Antibody Fv variants against the UPF0291 protein lp_2062

The target is the UPF0291 protein lp_2062 from Lactiplantibacillus plantarum: MISKELLARINELAHKAKAEGLTELEEAERQELRQKYLKEFRAGFRQQVEMLQVYDKDGKEVTPEKVRQVQRDRGLRDD

The starting Fv, with heavy (H:) and light (L:) chains each numbered sequentially, is: VH: QITLKESGPTLVKPTQTLTLTCTFSGFPFNTLNIVMSWIRQPPGKALEWLALIFSDDLRRNNPSLKSRLTVTKDTSKNQVVLTMTNMDPVDTATYYCARYDFEIWKSYWGQGTLVTVSS VL: DIQMTQSPSSLSTSVGDRVTITCRASQGVYSMLAWYQQKPGKAPKLLIYEASSLNSGVASRFSGSGSGTDFTFTISSLQPEDVATYFCQQLLTLPWTFGQGTKLEIK

Modelled complex:
């Protein structure tokens, strides 16, 4: 899950940008926070068993059987 | 100028596999801030997110479609490919390719391609 | 999954009127919300990103506000070319989800 503190600060800067604009330092902070958001967004993929699909370099699915079985048990795949 | 164009069959029969290609230009697909995504819209209904892929092959599919979706890329051709198995008439929709940029938080969409699934 | 519910589902009003469309998320999405315009047979056009930021090239009569669960899209003075369907998208968590849309027409 993405950090609540990160999301709160991004949200705060979004409102400030609309209301009065951002300083150069605040623009730089926003870009750093967006990069951190991207890292956390991507890291969350490992925690979402429902959506986990693993592929080899040729594009063939090689998702571990243990994960596939969890997905079948939850009704998220039929194969 | 960023462009995205969907291509592939416009008519498929039930149970067939659909393959759609998104050909893009105007940006490099080699950084982690860009994700390519597939979205569909059944006639008169809401848009539904299908899948996404990053330039490093990190990918996710909408679990509501179970294991029917595969997304791949070919960076040498500036292409992202969606494969969807076991097509059914309820899968009739306009299929869109979209580019989302995590640096500027904007999206760009292709014109879409209508895929009709019927006997 | 985060459900997005729009209100109203359709709206018919006059040129020059103020238009307000709302979008409610089933869970808080902070400012991770976009608004789109879609004309028949065309791709969605991004109007507003990050809840309130106007996309470049978009007319200033369009605006967005809100955060968390309740979001508002406003057209300050409706023009004939604004006839379209409008919808929101949350981008906080996968699956990304969309509102069902609001069809806007001119009387």

All structures and effects on binding described here come from computational prediction, not laboratory measurement.

The first variant, H:R59V/H:R60A in CDR-H2, is predicted to bind about as tightly as the starting design, which remains the incumbent. H:R59 lies against target Y55, while H:R60 hydrogen-bonds to the backbone of target F45 and touches F45, M51 and L52 (residues without a prefix belong to the target). Valine only grazes F45 and V49, and alanine retains just the F45 packing. The pose shifts and H:D56 and H:D57 reach target K66, which may offset the losses.

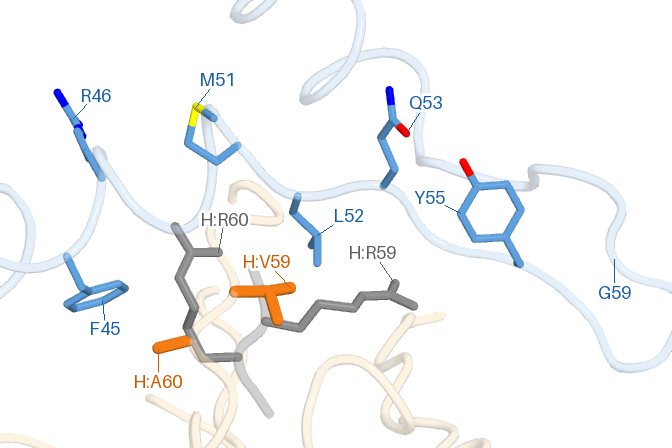
H:R59V/H:R60A near target F45, M51, L52 and Y55, with old side chains in gray, new ones in orange and target residues in blue. In every panel, a dashed line is a polar contact in that particular model; only those that persist from model to model count as bonds in the text.

In the H:L52F/H:F102Y variant, predicted recognition of the target is far poorer, and the pair is dropped. In the incumbent, H:L52 in CDR-H2 rests on F45, and H:F102 in CDR-H3 sits among Y37, L38 and F41. The variant cannot be placed reliably, so its contacts are unknown. Extra bulk or a buried hydroxyl could disrupt this hydrophobic patch, but neither mutation is tested alone.

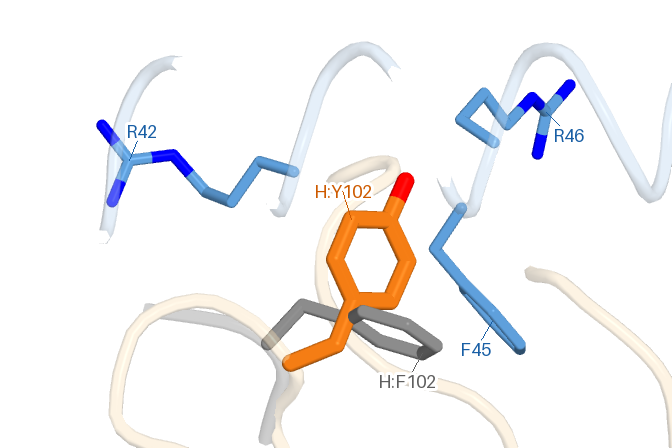
H:F102Y near target R42, F45 and R46, with the old binder laid onto the new pose.

Against the incumbent, L:S52V in CDR-L2 comes out better in the prediction and is carried forward. Serine touches only K18, whereas valine spans A14, H15 and K18. Its branched hydrocarbon side chain probably suits the surface formed by the alanine methyl, histidine ring and lysine stem. Nearby, the L:G66 backbone gains a hydrogen bond to H15, and L:S31 exchanges hydrogen bonding with N11 for simple packing.

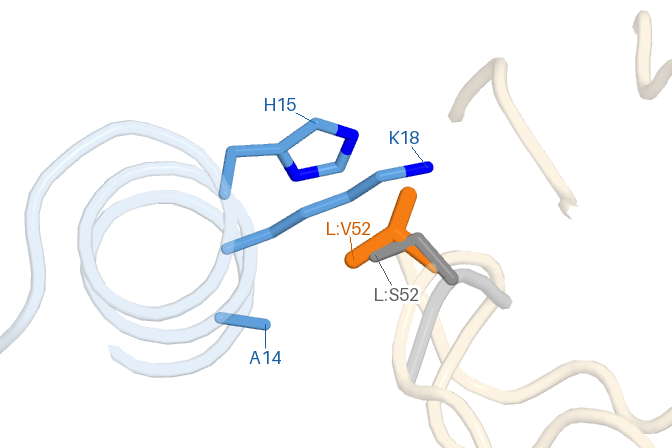
L:S52V with target A14, H15 and K18.

The H:I104N variant is expected to bind about as tightly as the incumbent and is not retained. Both isoleucine and asparagine at this CDR-H3 position only brush R34, which may explain why a change in polarity matters little. New hydrogen bonds elsewhere, from H:N33 to Q35 and from H:N61 to Y55, bring no evident advantage.

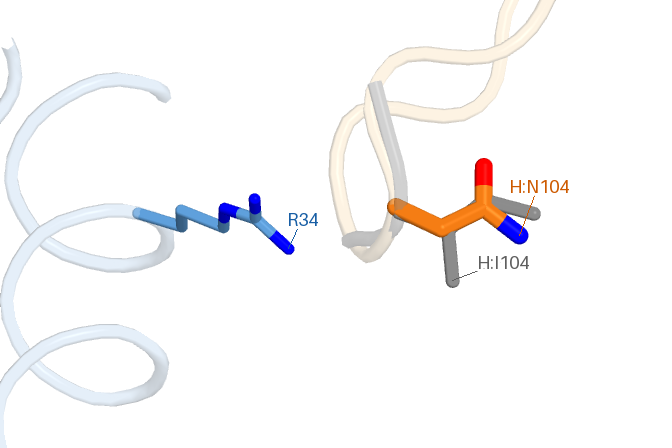
H:I104N beside target R34.

With H:R60A/L:V52T, modelled recognition is poorer, and the incumbent stands. Alanine gives up the arginine's hydrogen bond to the F45 backbone and its contact with M51. Threonine keeps H15 and K18 and forms a backbone hydrogen bond to K18, but loses A14. Because H:R60A is tolerated in the first variant, replacing a valine methyl with a hydroxyl is the likelier cause, although the pairing leaves this unproven.

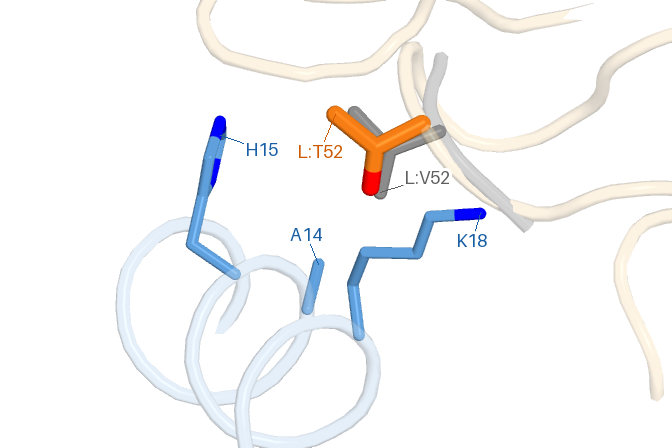
L:V52T with target A14, H15 and K18.

Relative to the incumbent, L:P95Y in CDR-L3 is computed to be far worse and is discarded. Neither proline nor tyrosine makes a consistent target contact here. However, the flanking L:L94 and L:W96 both lose F41, and H:F54 loses L38. Proline restricts the backbone, so it plausibly holds the loop in a shape that presents its neighbors to F41.

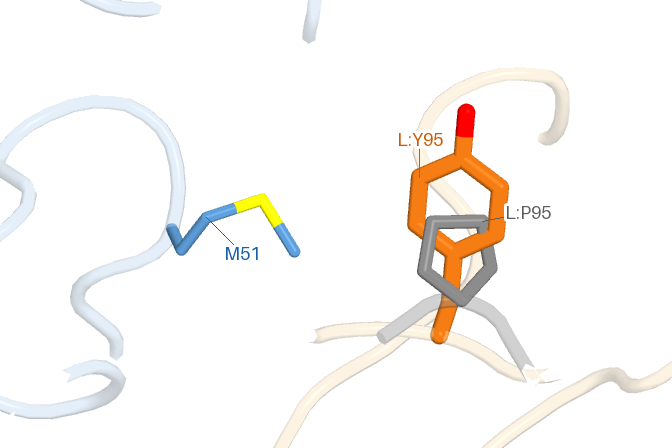
L:P95Y near target M51.

The H:E103L variant, in CDR-H3, has about the same predicted affinity as the incumbent and is not adopted. The hydrogen bond to R34 persists, as it comes from the binder's backbone and does not require a glutamate side chain. Leucine adds contact with Q35, with no clear net benefit.

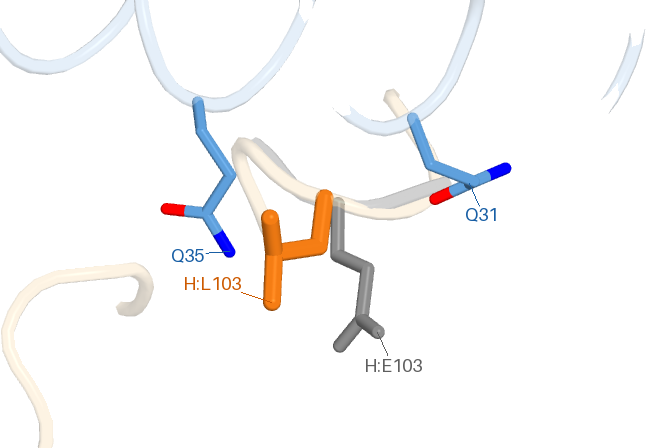
H:E103L with target Q31 and Q35.

In the H:N33Y/L:E50Y variant, recognition is predicted to be far poorer, and neither mutation is kept. In CDR-H1, H:N33 scarcely reaches L38, while tyrosine lies against L38 and hydrogen-bonds to Q35. In CDR-L2, L:Y50 retains A14, touches I10 and hydrogen-bonds to the backbone of I10 and N11, but the glutamate's salt bridge with R34 is gone. Nearby light-chain contacts with N11, H15 and K18 also disappear. The lost charge pair and local crowding may outweigh the additions.

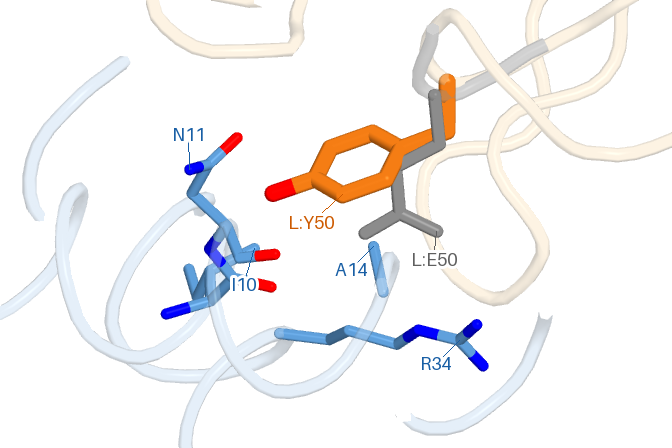
L:E50Y with target I10, N11, A14 and R34.

Compared with the incumbent, H:R59K/H:R60G is roughly equivalent in the model and is set aside. These CDR-H2 positions lose Y55, M51 and the hydrogen bond to the F45 backbone, leaving only glancing contact with F45. Meanwhile H:D56 forms a salt bridge with R46, which H:L58 also touches. The loop appears able to compensate for the missing arginines.

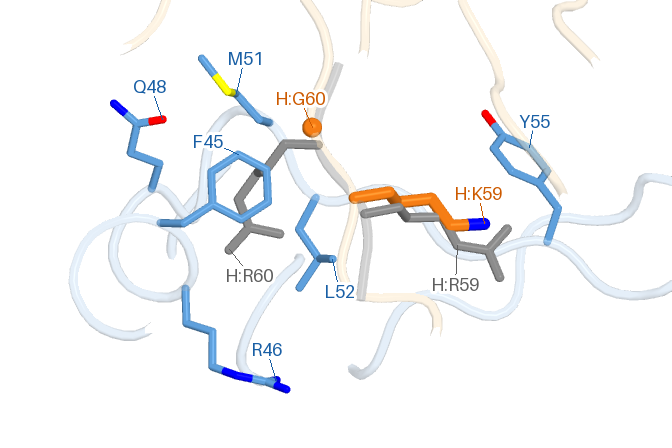
H:R59K/H:R60G near target F45, R46, M51 and Y55.

H:R59K alone is predicted to bind about as tightly as the incumbent, which stays in place. Lysine preserves the positive charge but leaves Y55 and only skims F45. The neighboring H:R60 moves its hydrogen bond from the backbone of F45 to that of R46. The Y55 contact therefore seems dispensable.

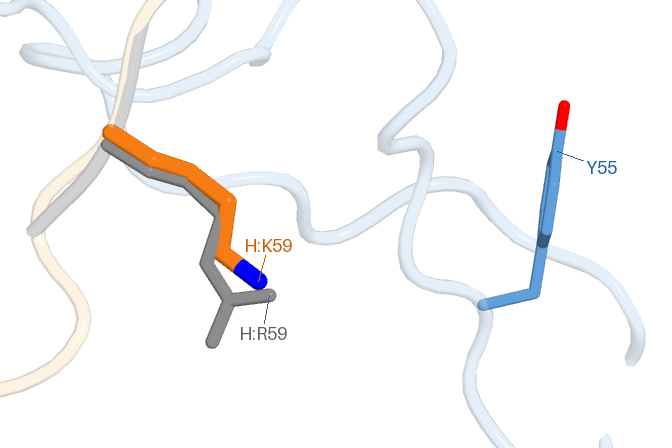
H:R59K beside target Y55.

With H:I104T/H:W105M in CDR-H3, computed recognition is slightly better, and this variant becomes the incumbent. Threonine, like isoleucine, hardly meets R34. Methionine keeps the tryptophan's contacts with R34 and Y37 but gives up I10, while elsewhere H:N33 gains a hydrogen bond to Q35 and L:P95 reaches M51. A flexible side chain may fit more easily than the rigid indole, but the small gain cannot be assigned to either mutation.

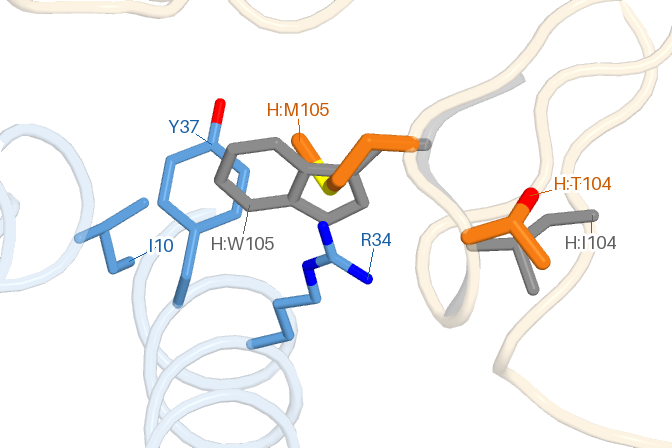
H:I104T/H:W105M with target I10, R34 and Y37.

Set against this incumbent, H:L32N/H:R59K is predicted to be about equal and is not carried forward. Asparagine in CDR-H1 leans on R42 as leucine does, suggesting that this contact does not need a hydrophobic residue. Lysine trades the arginine's Y55 contact for a hydrogen bond to Q53. H:D57 picks up Y55 while H:F54 loses F45, and these and other rearrangements apparently balance out.

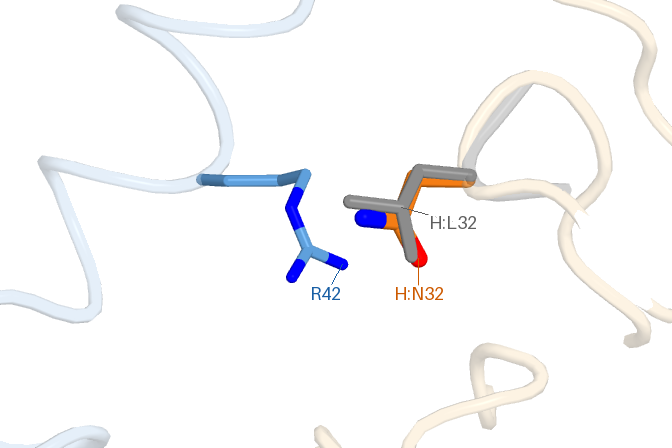
H:L32N beside target R42, with the old binder laid onto the new pose.

The H:N33S/H:F54N variant is expected to bind far less tightly than the incumbent and is rejected. Beforehand, H:N33 hydrogen-bonds to Q35, and the H:F54 ring in CDR-H2 nestles among L38, F41, R42 and F45. No dependable binding arrangement emerges for the variant. A small polar amide is a poor substitute for that ring, making H:F54N the more plausible cause, though a contribution from H:N33S cannot be excluded.

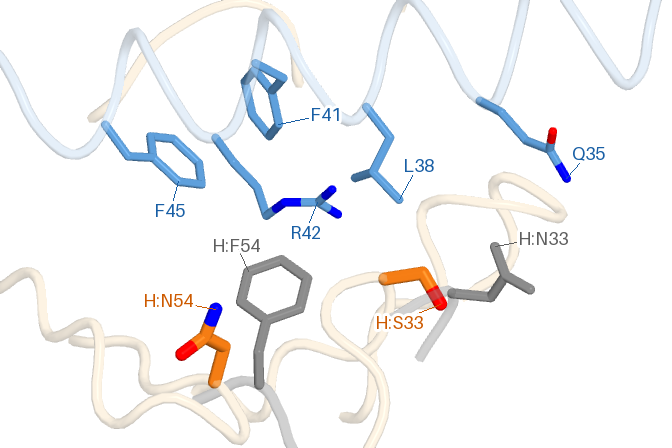
H:N33S/H:F54N with target Q35, L38, F41, R42 and F45.

In the H:E103L/L:Y30W variant, predicted recognition is better, and both mutations enter the incumbent. Leucine maintains the backbone hydrogen bond to R34 and adds packing against R34 and Q35. In CDR-L1, tryptophan covers L7 and A8 as tyrosine does and extends to K4. Since H:E103L alone is neutral in an earlier background, the larger ring probably contributes, although the leucine may behave differently now that its CDR-H3 neighbors have changed.

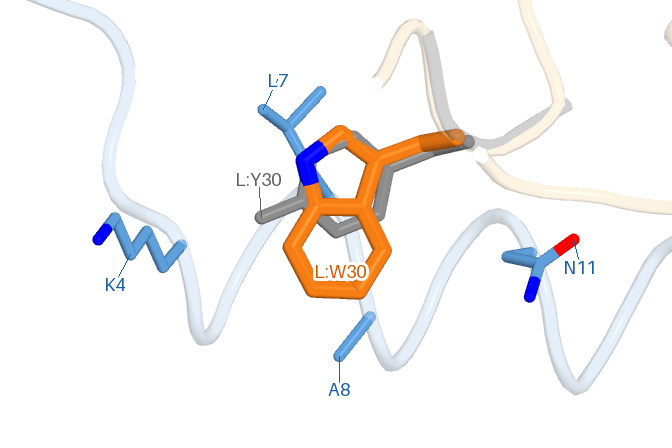
L:Y30W with target K4, L7, A8 and N11.

Against the incumbent, H:M105D is computed to be about equivalent, and methionine stays. Methionine lies against R34 and Y37, whereas aspartate leaves Y37 and forms a salt bridge with R34. The backbone hydrogen bond from H:L103 to R34 is lost, as is the contact between H:F54 and F41. The new charge pair may roughly repay these losses.

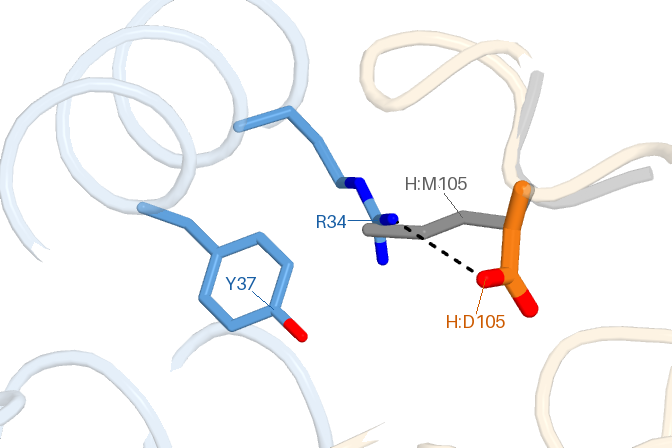
H:M105D with target R34 and Y37.

The H:L32Y/H:L52I variant is modelled to bind about as tightly as the incumbent and is not kept. Tyrosine widens the CDR-H1 contact from R42 to include L38 and K39, and isoleucine in CDR-H2 meets F45 as the similarly sized leucine does. However, H:F54 loses F45 and L:W96 loses F41, so gains at the edge may be cancelled in the hydrophobic center.

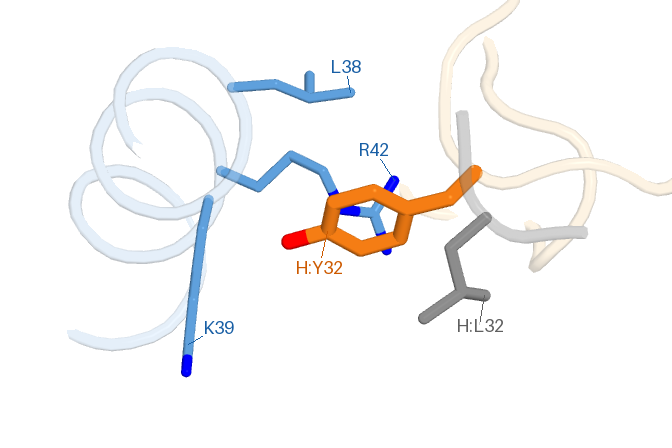
H:L32Y with target L38, K39 and R42.

With L:S31L/L:E50V, expected recognition is far poorer, and the incumbent is unchanged. Leucine in CDR-L1 touches N11 as serine does. Valine in CDR-L2 loses both A14 and the salt bridge with R34 and finds no stable partner, while L:V52 also leaves A14 and H:L103 no longer rests against R34. Both variants that replace L:E50 fare much worse, which points to the importance of its charge, although each carries a second mutation.

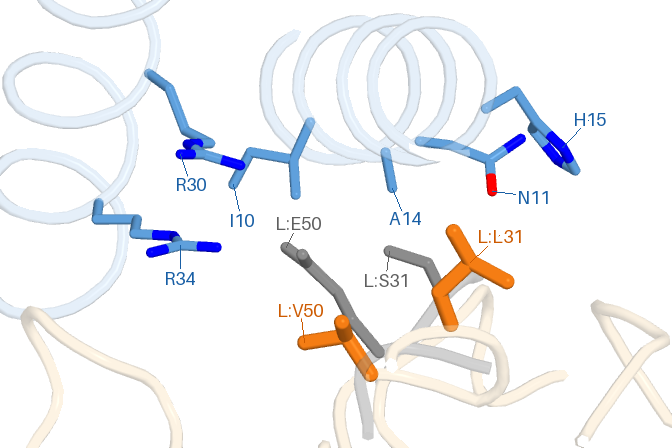
L:S31L/L:E50V near target I10, N11, A14 and R34.

Relative to the incumbent, H:R60A/L:W30Y is slightly worse in the prediction and is not adopted. Alanine again keeps F45 packing but loses M51 and the hydrogen bond to the F45 backbone. Tyrosine holds L7 and A8 but falls short of K4. The decline is consistent with a modest benefit from tryptophan, though the arginine's loss may share in it.

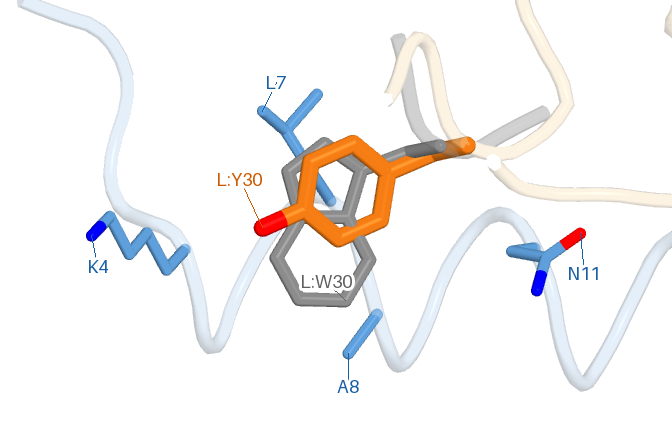
L:W30Y with target K4, L7, A8 and N11.

The best design overall carries H:E103L/H:I104T/H:W105M/L:Y30W/L:S52V. It is predicted to bind far better than the starting design, and its interface is modelled with confidence.

Its sequence is: VH: QITLKESGPTLVKPTQTLTLTCTFSGFPFNTLNIVMSWIRQPPGKALEWLALIFSDDLRRNNPSLKSRLTVTKDTSKNQVVLTMTNMDPVDTATYYCARYDFLTMKSYWGQGTLVTVSS VL: DIQMTQSPSSLSTSVGDRVTITCRASQGVWSMLAWYQQKPGKAPKLLIYEAVSLNSGVASRFSGSGSGTDFTFTISSLQPEDVATYFCQQLLTLPWTFGQGTKLEIK

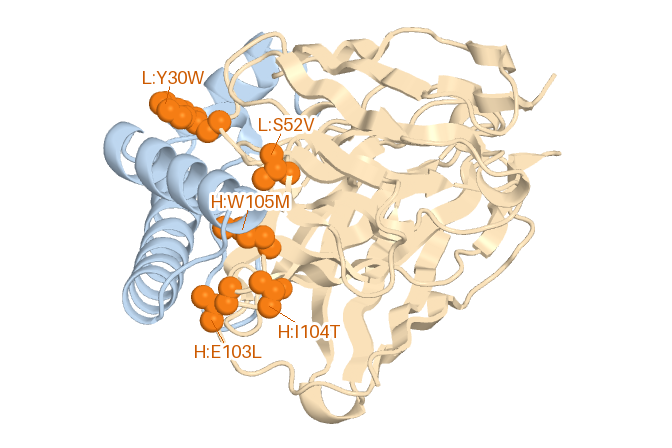
The final complex, with the target in pale blue, the binder in pale orange and side chains that differ from the start as orange spheres.

The predictions favor a binder that covers the target's helical patch of Y37, L38, F41 and F45 with closely fitting hydrophobic side chains. Here these are phenylalanine at H:54 and H:102, leucine or isoleucine at H:52, leucine at H:58 and L:94, and tryptophan at L:96, with L:P95 probably maintaining the shape of CDR-L3. Acidic residues meet the adjoining arginines, L:E50 pairing with R34 and H:D56 with R42, although H:D56 is never varied. Along the target's N-terminal helix, the predictions favor valine at L:52 against A14, H15 and K18, the only gain isolated by a single mutation, and probably tryptophan at L:30 against K4, L7 and A8.

There is more predicted latitude at H:32, H:59, H:103 and H:104, and apparently at H:60, while H:105 accepts either a hydrophobic side chain or an acidic partner for R34. The predictions argue against tyrosine in place of L:P95 and, on the evidence of paired mutations, against removing the L:E50 charge or the H:F54 ring, making L:52 polar, or enlarging H:52 and H:102 together. Additional peripheral hydrogen bonds do not appear to make up for disturbing these central interactions.